The target is a rhodanese-like domain-containing protein from Saprospirales.

Target sequence: MERGKNKPPQSCAPRRWDMLKQQLNNLSPEAFREKLQGGGLLLDVRRPEEFAQGHLPGAINIDYLSFDLWEQLRALPRDKPILVYCQTERRALRVCMLLQNGGFPEVHNLDLGLNAWLKTFGRLAGS

Starting binder: QDFNFSKKELKVSRRASFLLQMAKVFPEDAEDDAKVLVELLKEYVGGSKNKAFLEYNLERVKNFKEIYPSKDLDKMEKELEELIASR

In silico complex, binder last:
Amino acid sequence: MERGKNKPPQSCAPRRWDMLKQQLNNLSPEAFREKLQGGGLLLDVRRPEEFAQGHLPGAINIDYLSFDLWEQLRALPRDKPILVYCQTERRALRVCMLLQNGGFPEVHNLDLGLNAWLKTFGRLAGS
Amino acid sequence: QDFNFSKKELKVSRRASFLLQMAKVFPEDAEDDAKVLVELLKEYVGGSKNKAFLEYNLERVKNFKEIYPSKDLDKMEKELEELIASR
């Protein structure tokens, strides 16, 4: 068994990650947009510089790299869905996990992140 | 180990400890946790004169390398060692 040589063991990583995605309401770009139209809070967890260069309309920015990430997340409202995205998916999924463990009742991830959004819809609105 | 840390140094160190803990629990995902740890420490260690803060985070980096070796962690370790030696 080769552990930690170049990457984590392939047999473990995909299965565990897939189970986490099932437990999180992980949404395709189409489903994510539909959920957003229903009034959720849109959270962009990328760097502020990336956010400033273009982001989904109505998103607020909480930088995943922030040293006080949880303190910022715990202050979010709990009476509406939290819709989370980053450029790809892994950091946003960790934020979704933190929010769910923190008692947020409805949290959704944009599957494969802003990259998938752009492939599906072709542009960031609000530029 | 935490005494005489500023509020920011405490939060940085807590975040670094959490990233190490995440890598221990999900070693198959440790690559991104390593990148986040390096980005975090790069921002906050170069300006610190607090040797205890630097040593605490050097230990986090060394422990992280046991789970996921990387060139970026090697560079961070060297930078921390140089900062500590200059104190």

All structures and effects here are computed predictions, and none has been confirmed by experiment.

## Variant 1

Problem: Binder R15, in helix 1, hydrogen-bonds to the backbone of target Y64 and S66 and packs against F67; binder I67 makes no lasting contact. What does R15->E + I67->Y do?

Solution: The pair is predicted to destabilize the complex. No reliable pose emerges. Glutamate may suit this largely nonpolar loop poorly, though neither mutation is isolated.

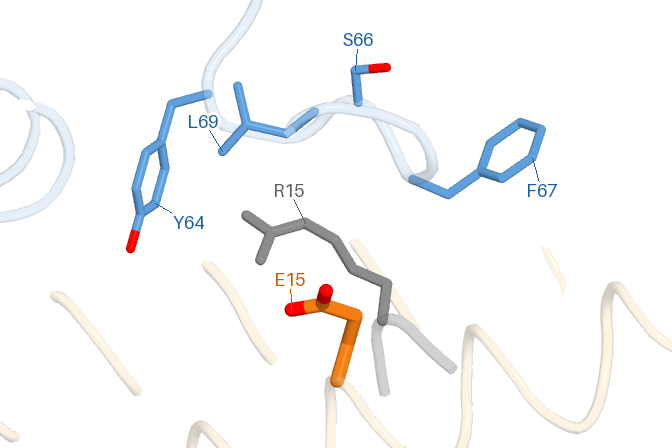
R15->E beside target Y64, S66, F67 and L69, with the old side chain gray, the new orange and target residues blue. Only one of the repeated predictions is pictured each time, with dashes for its possible hydrogen bonds; the description keeps to bonds found in a majority of the models.

## Variant 2

Problem: Binder L10, in helix 1, lies off the interface. Does L10->E matter?

Solution: It is predicted to stabilize the complex and becomes the running best. E10 also stays off the target, so contacts leave the gain unexplained.

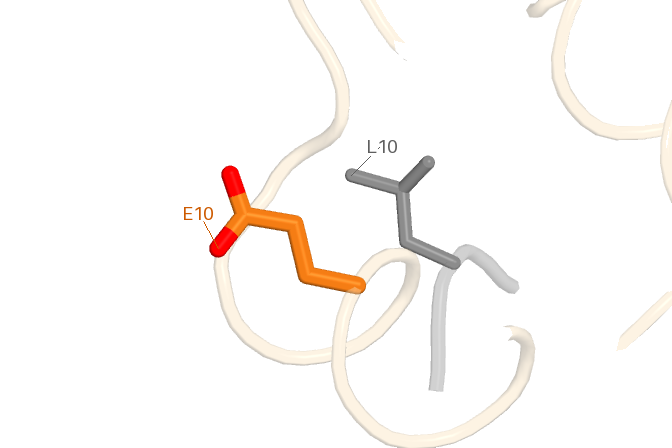
L10->E, with no target residue close enough to draw.

## Variant 3

Problem: Binder F3 has no steady contact, while V36 in helix 2 rests against target Y64 and L65. What follows from F3->Y + V36->D?

Solution: Strong stabilization is predicted, and both are kept. The binder shifts, and D36 retains target L65 while forming salt bridges with R90 and R91. This charge pairing probably drives the gain, since Y3 stays off the interface.

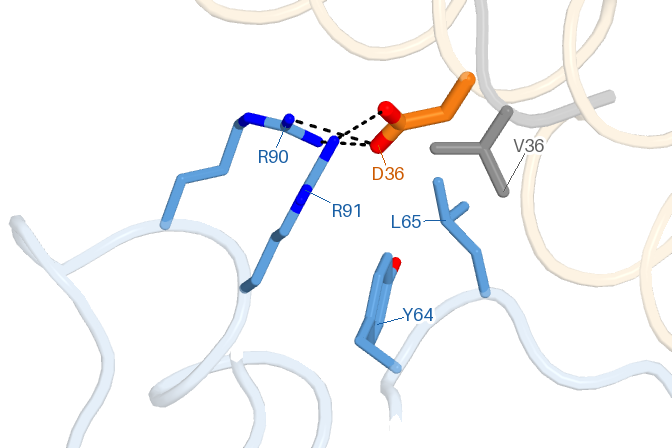
V36->D with target Y64, L65, R90 and R91.

## Variant 4

Problem: Binder F18, in helix 1, packs against target R94 and L98. How does F18->Q fare?

Solution: It is predicted to destabilize the complex. Q18 holds neither contact, suggesting that this surface prefers a large hydrophobic partner.

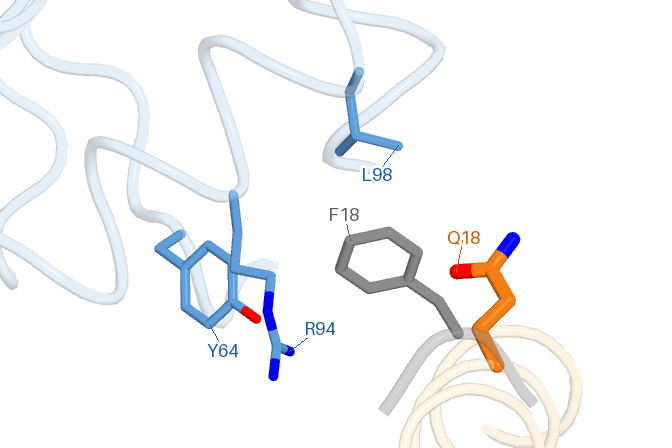
F18->Q with target Y64, R94 and L98.

## Variant 5

Problem: Binder R14 grazes target W70 and E71. What does R14->E change?

Solution: Predicted stability is about the same, so the running best stands. The pose moves and E14 loses touch; those marginal contacts apparently contribute little.

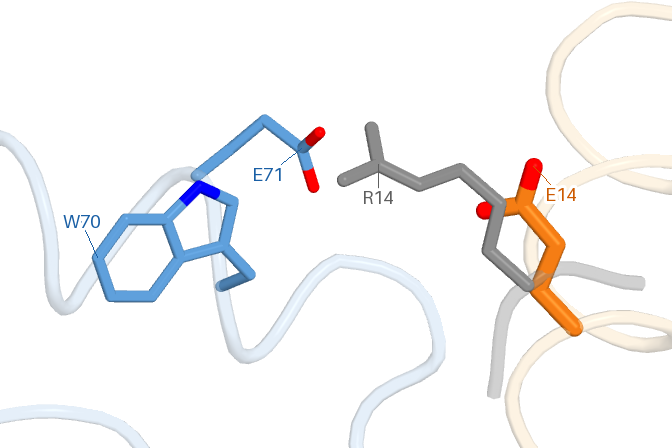
R14->E with target W70 and E71.

## Variant 6

Problem: Binder M22 lies against target R94 and M97. What happens with M22->Q?

Solution: The mutation is predicted to be neutral and is dropped. In a shifted pose, Q22 hydrogen-bonds to target R16, perhaps offsetting the lost packing.

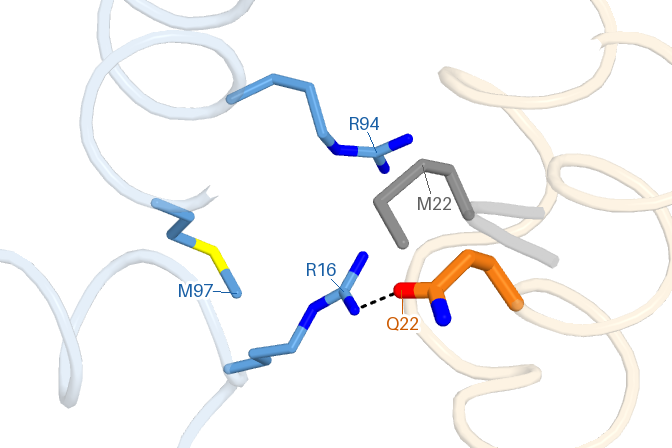
M22->Q with target R16, R94 and M97.

## Variant 7

Problem: The backbone of binder V25 hydrogen-bonds to target R16, and binder Y44 packs against target F67. What about V25->L + Y44->N?

Solution: Together they are predicted to stabilize the complex, and both carry forward. L25 has no steady partner and N44 only brushes target F67, so the contacts offer no explanation.

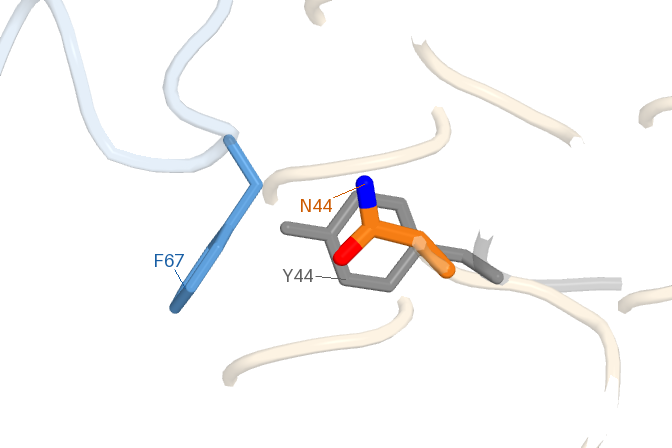
Y44->N with target F67.

## Variant 8

Problem: Binder R15 hydrogen-bonds to the target's Y64 and S66 backbone and packs against F67 and L69; binder K71 lies off the interface. What does R15->M + K71->E do?

Solution: Little change in stability is predicted, and neither is kept. M15 nestles against target Y64, L65 and W70, so hydrophobic packing can apparently replace the hydrogen bonds. Meanwhile, binder D36 loses its bridge to target R91.

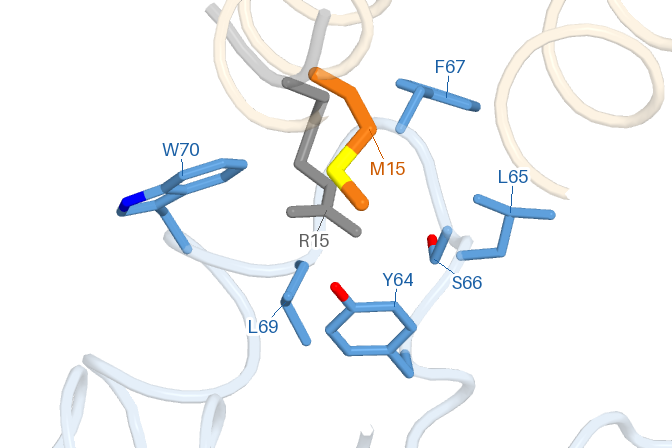
R15->M with target Y64, L65, S66, F67, L69 and W70.

## Variant 9

Problem: Binder L25 has no steady partner; D36 contacts target L65 and pairs with R90 and R91. How does L25->W + D36->I fare?

Solution: The prediction is severe destabilization, with no dependable pose. Isoleucine cannot pair with arginines, a plausible cause, though the bulky W25 may contribute.

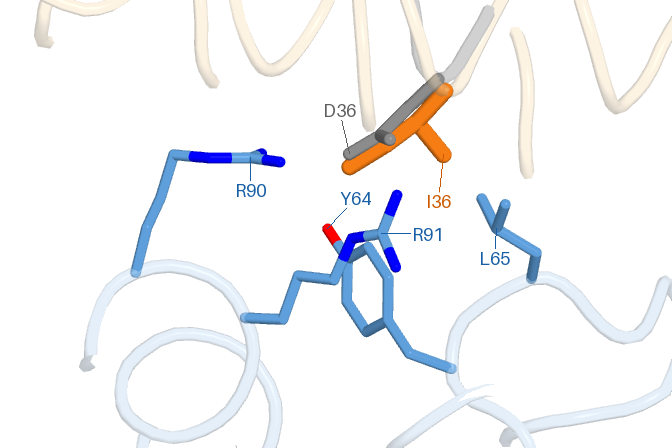
D36->I overlaid on the earlier pose, with target Y64, L65, R90 and R91.

## Variant 10

Problem: Binder loop residue E28 skims target A13 and W17; binder E39 pairs with target R47 and touches L65. What follows from E28->G + E39->L?

Solution: This variant is predicted to destabilize the complex greatly. G28 makes no steady contact, and L39 keeps only target L65. A looser loop or the lost salt bridge could be responsible.

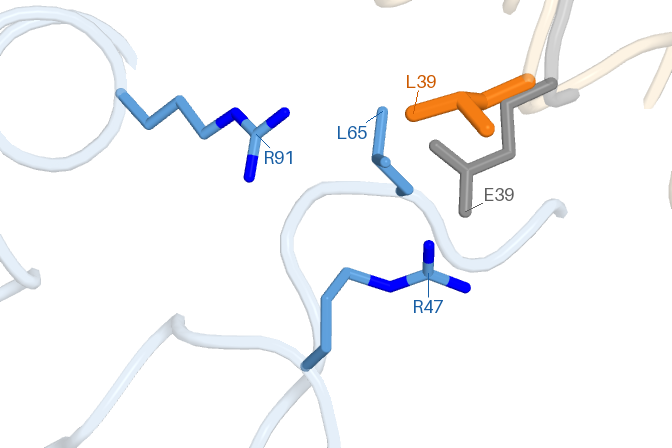
E39->L with target R47, L65 and R91.

## Variant 11

Problem: Binder D32, in helix 2, leans on target R90. What does D32->W do?

Solution: Predicted stability hardly moves, and D32 stays. Tryptophan leans on the same arginine, suggesting that charge is optional here.

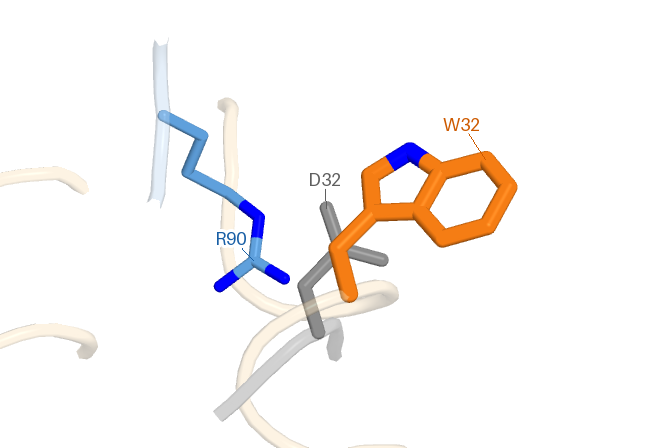
D32->W with target R90.

## Variant 12

Problem: Binder R15 still engages target Y64, S66, F67 and L69, and L25 has no steady partner. What comes of R15->E + L25->F?

Solution: The pair is predicted to destabilize the complex heavily. Again E15 comes with no reliable pose. Since methionine is tolerated, placing an acid against this nonpolar patch seems likelier to blame than losing arginine.

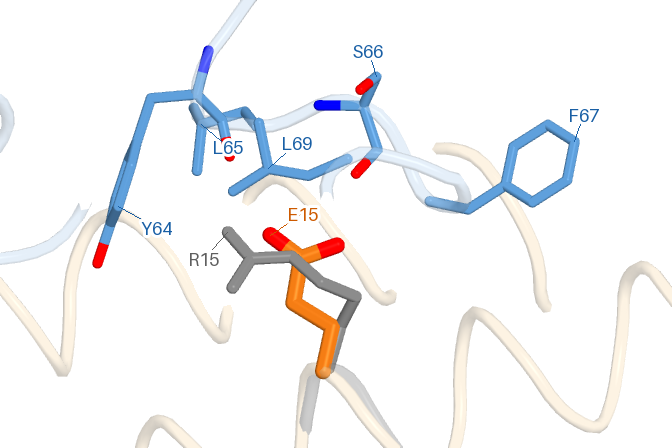
R15->E overlaid on the earlier pose, with target Y64, L65, S66, F67 and L69.

## Variant 13

Problem: Binder R15 holds the same target loop, and L40 in helix 2 touches target F67. How does R15->M + L40->F fare?

Solution: Stabilization is predicted, giving a new running best. M15 packs against target Y64, L65 and W70, while F40 spans L65 and F67. Because R15->M was neutral alongside K71->E, the larger hydrophobic surface of F40 may make the difference, alone or with M15.

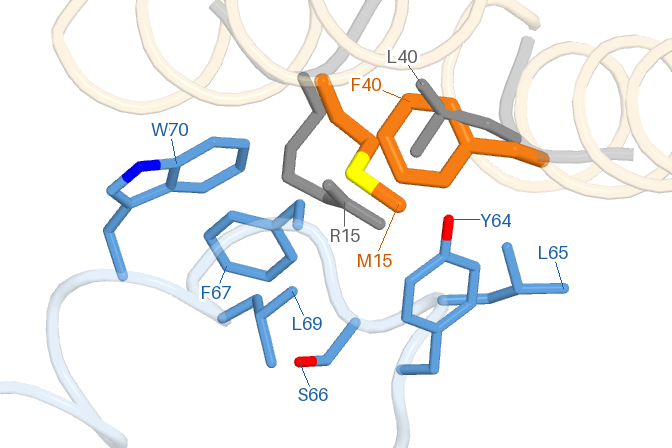
R15->M + L40->F with target Y64, L65, S66, F67, L69 and W70.

## Variant 14

Problem: Binder D36 sits against target L65, bridging R90 and R91. What does D36->H do?

Solution: By itself, it is predicted to destabilize the complex severely. No trustworthy pose remains. Histidine is larger and lacks the negative charge, which suggests that the arginines favor a compact acid.

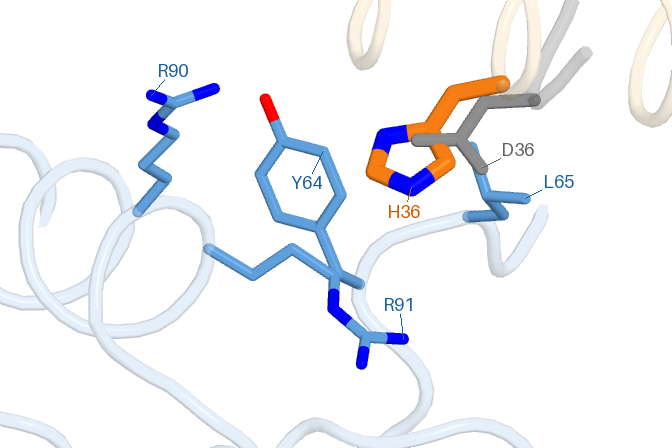
D36->H with target Y64, L65, R90 and R91.

## Variant 15

Problem: Binder E39 pairs with target R47 and touches L65. What happens with E39->K?

Solution: Stability is predicted to stay level, and E39 is retained. K39 puts a like charge near target R47 at no evident cost. The bridge therefore seems dispensable, pointing suspicion in variant 10 toward E28->G.

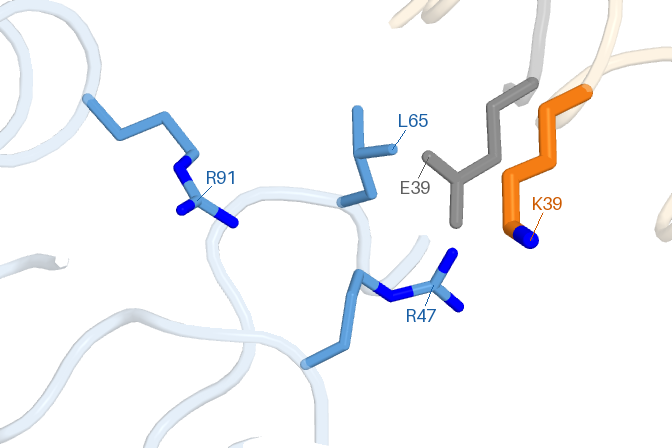
E39->K with target R47, L65 and R91.

## Variant 16

Problem: Binder E28 brushes target W17, and binder F40 covers target L65 and F67. What about E28->D + F40->N?

Solution: A large destabilization is predicted. D28 loses touch, N40 only grazes target F67, and binder D36 and E43 each lose a salt bridge. Reduced hydrophobic cover is a likely cause, although both variants that replace E28 fare badly.

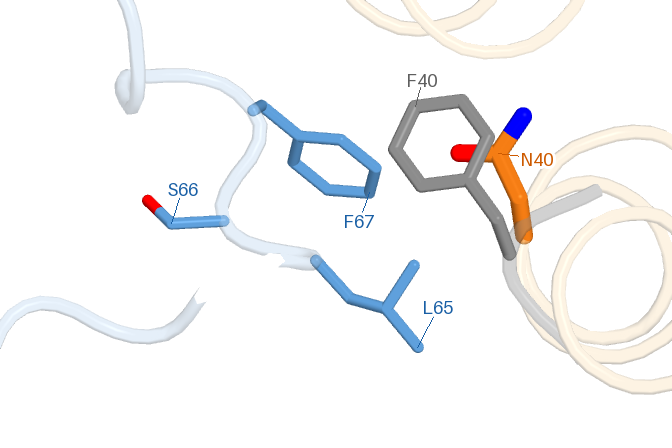
F40->N with target L65, S66 and F67.

## Variant 17

Problem: Binder loop residue F26 packs against target W17, L20 and M97; binder D36 meets target L65, R90 and R91. What does F26->L + D36->R do?

Solution: It is predicted to destabilize the complex sharply, leaving no credible pose. R36 would face two arginines, so repulsion is the likely reason, though F26->L is not tested separately.

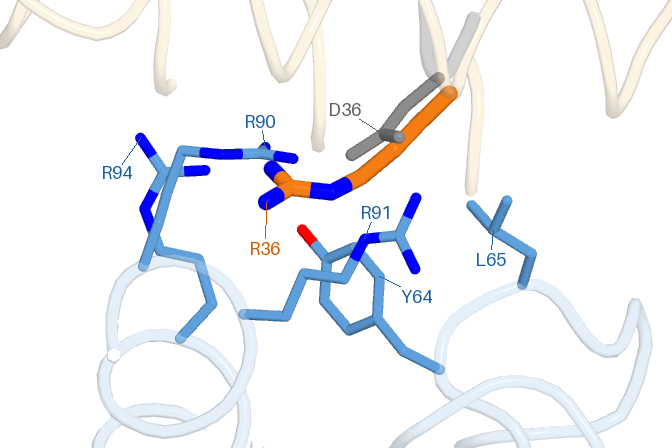
D36->R overlaid on the earlier pose, with target Y64, L65, R90, R91 and R94.

## Variant 18

Problem: Binder K11 lies along target F67, D68 and E71, and binder E43 pairs with target R47. How does K11->A + E43->N fare?

Solution: The complex is predicted to be destabilized. The binder shifts, A11 keeps only target F67, and N43 has no steady partner. Either loss could matter.

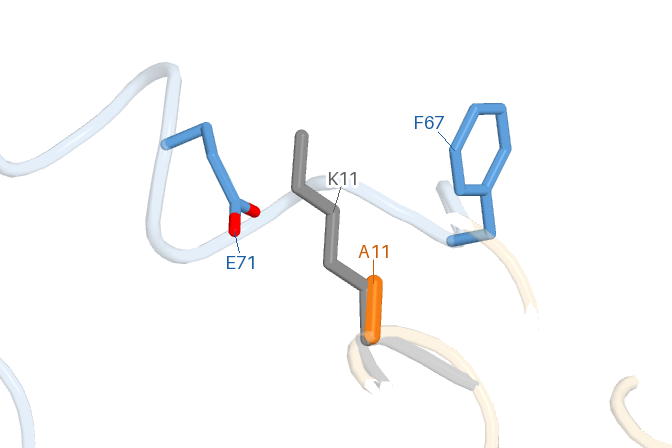
K11->A with target F67 and E71, the old binder overlaid on the new pose.

## Variant 19

Problem: Binder L25 grazes target R16, while binder F26 contacts target W17, L20 and M97. What follows from L25->D + F26->I?

Solution: No real change in stability is predicted, so the running best stands. D25 forms a salt bridge with target R16, possibly compensating for I26 reaching only W17.

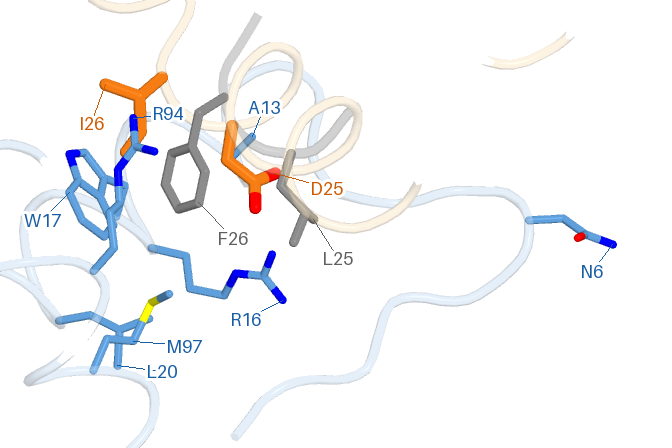
L25->D + F26->I with target residues including R16, W17, L20 and M97.

## What the predictions favor

The best design overall is variant 13, predicted to form a far more stable complex than the start. It carries F3->Y + L10->E + R15->M + V25->L + V36->D + L40->F + Y44->N.

Final binder: QDYNFSKKEEKVSRMASFLLQMAKLFPEDAEDDAKDLVEFLKENVGGSKNKAFLEYNLERVKNFKEIYPSKDLDKMEKELEELIASR

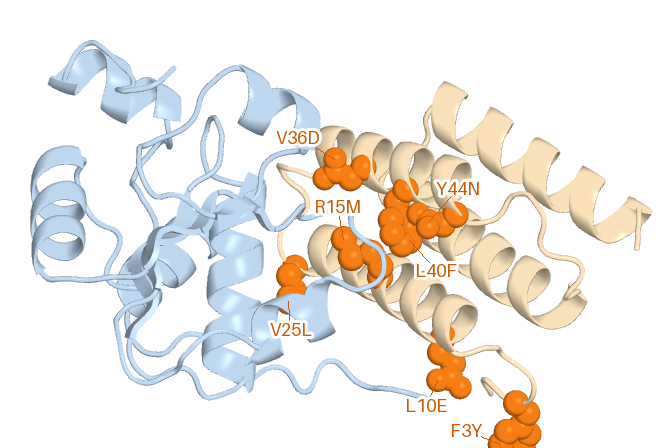
The final complex, target pale blue and binder pale orange, with changed side chains as orange spheres.

The predictions favor hydrophobic cover for target Y64, L65, F67, W70 and L98: phenylalanine at binder positions 18 and 40, with methionine at 15. They also favor acids facing target R90, R91 and R94. Aspartate at binder position 36 has the clearest support; binder D29 and D33 add salt bridges but are never mutated.

Binder positions 14, 22, 32 and 39 tolerate the replacements tried, while K11, E28 and E43 are worth keeping on evidence from paired mutations only. The predictions argue against glutamate at binder position 15, polar replacements at 18 or 40, and bulkier or positive side chains at 36.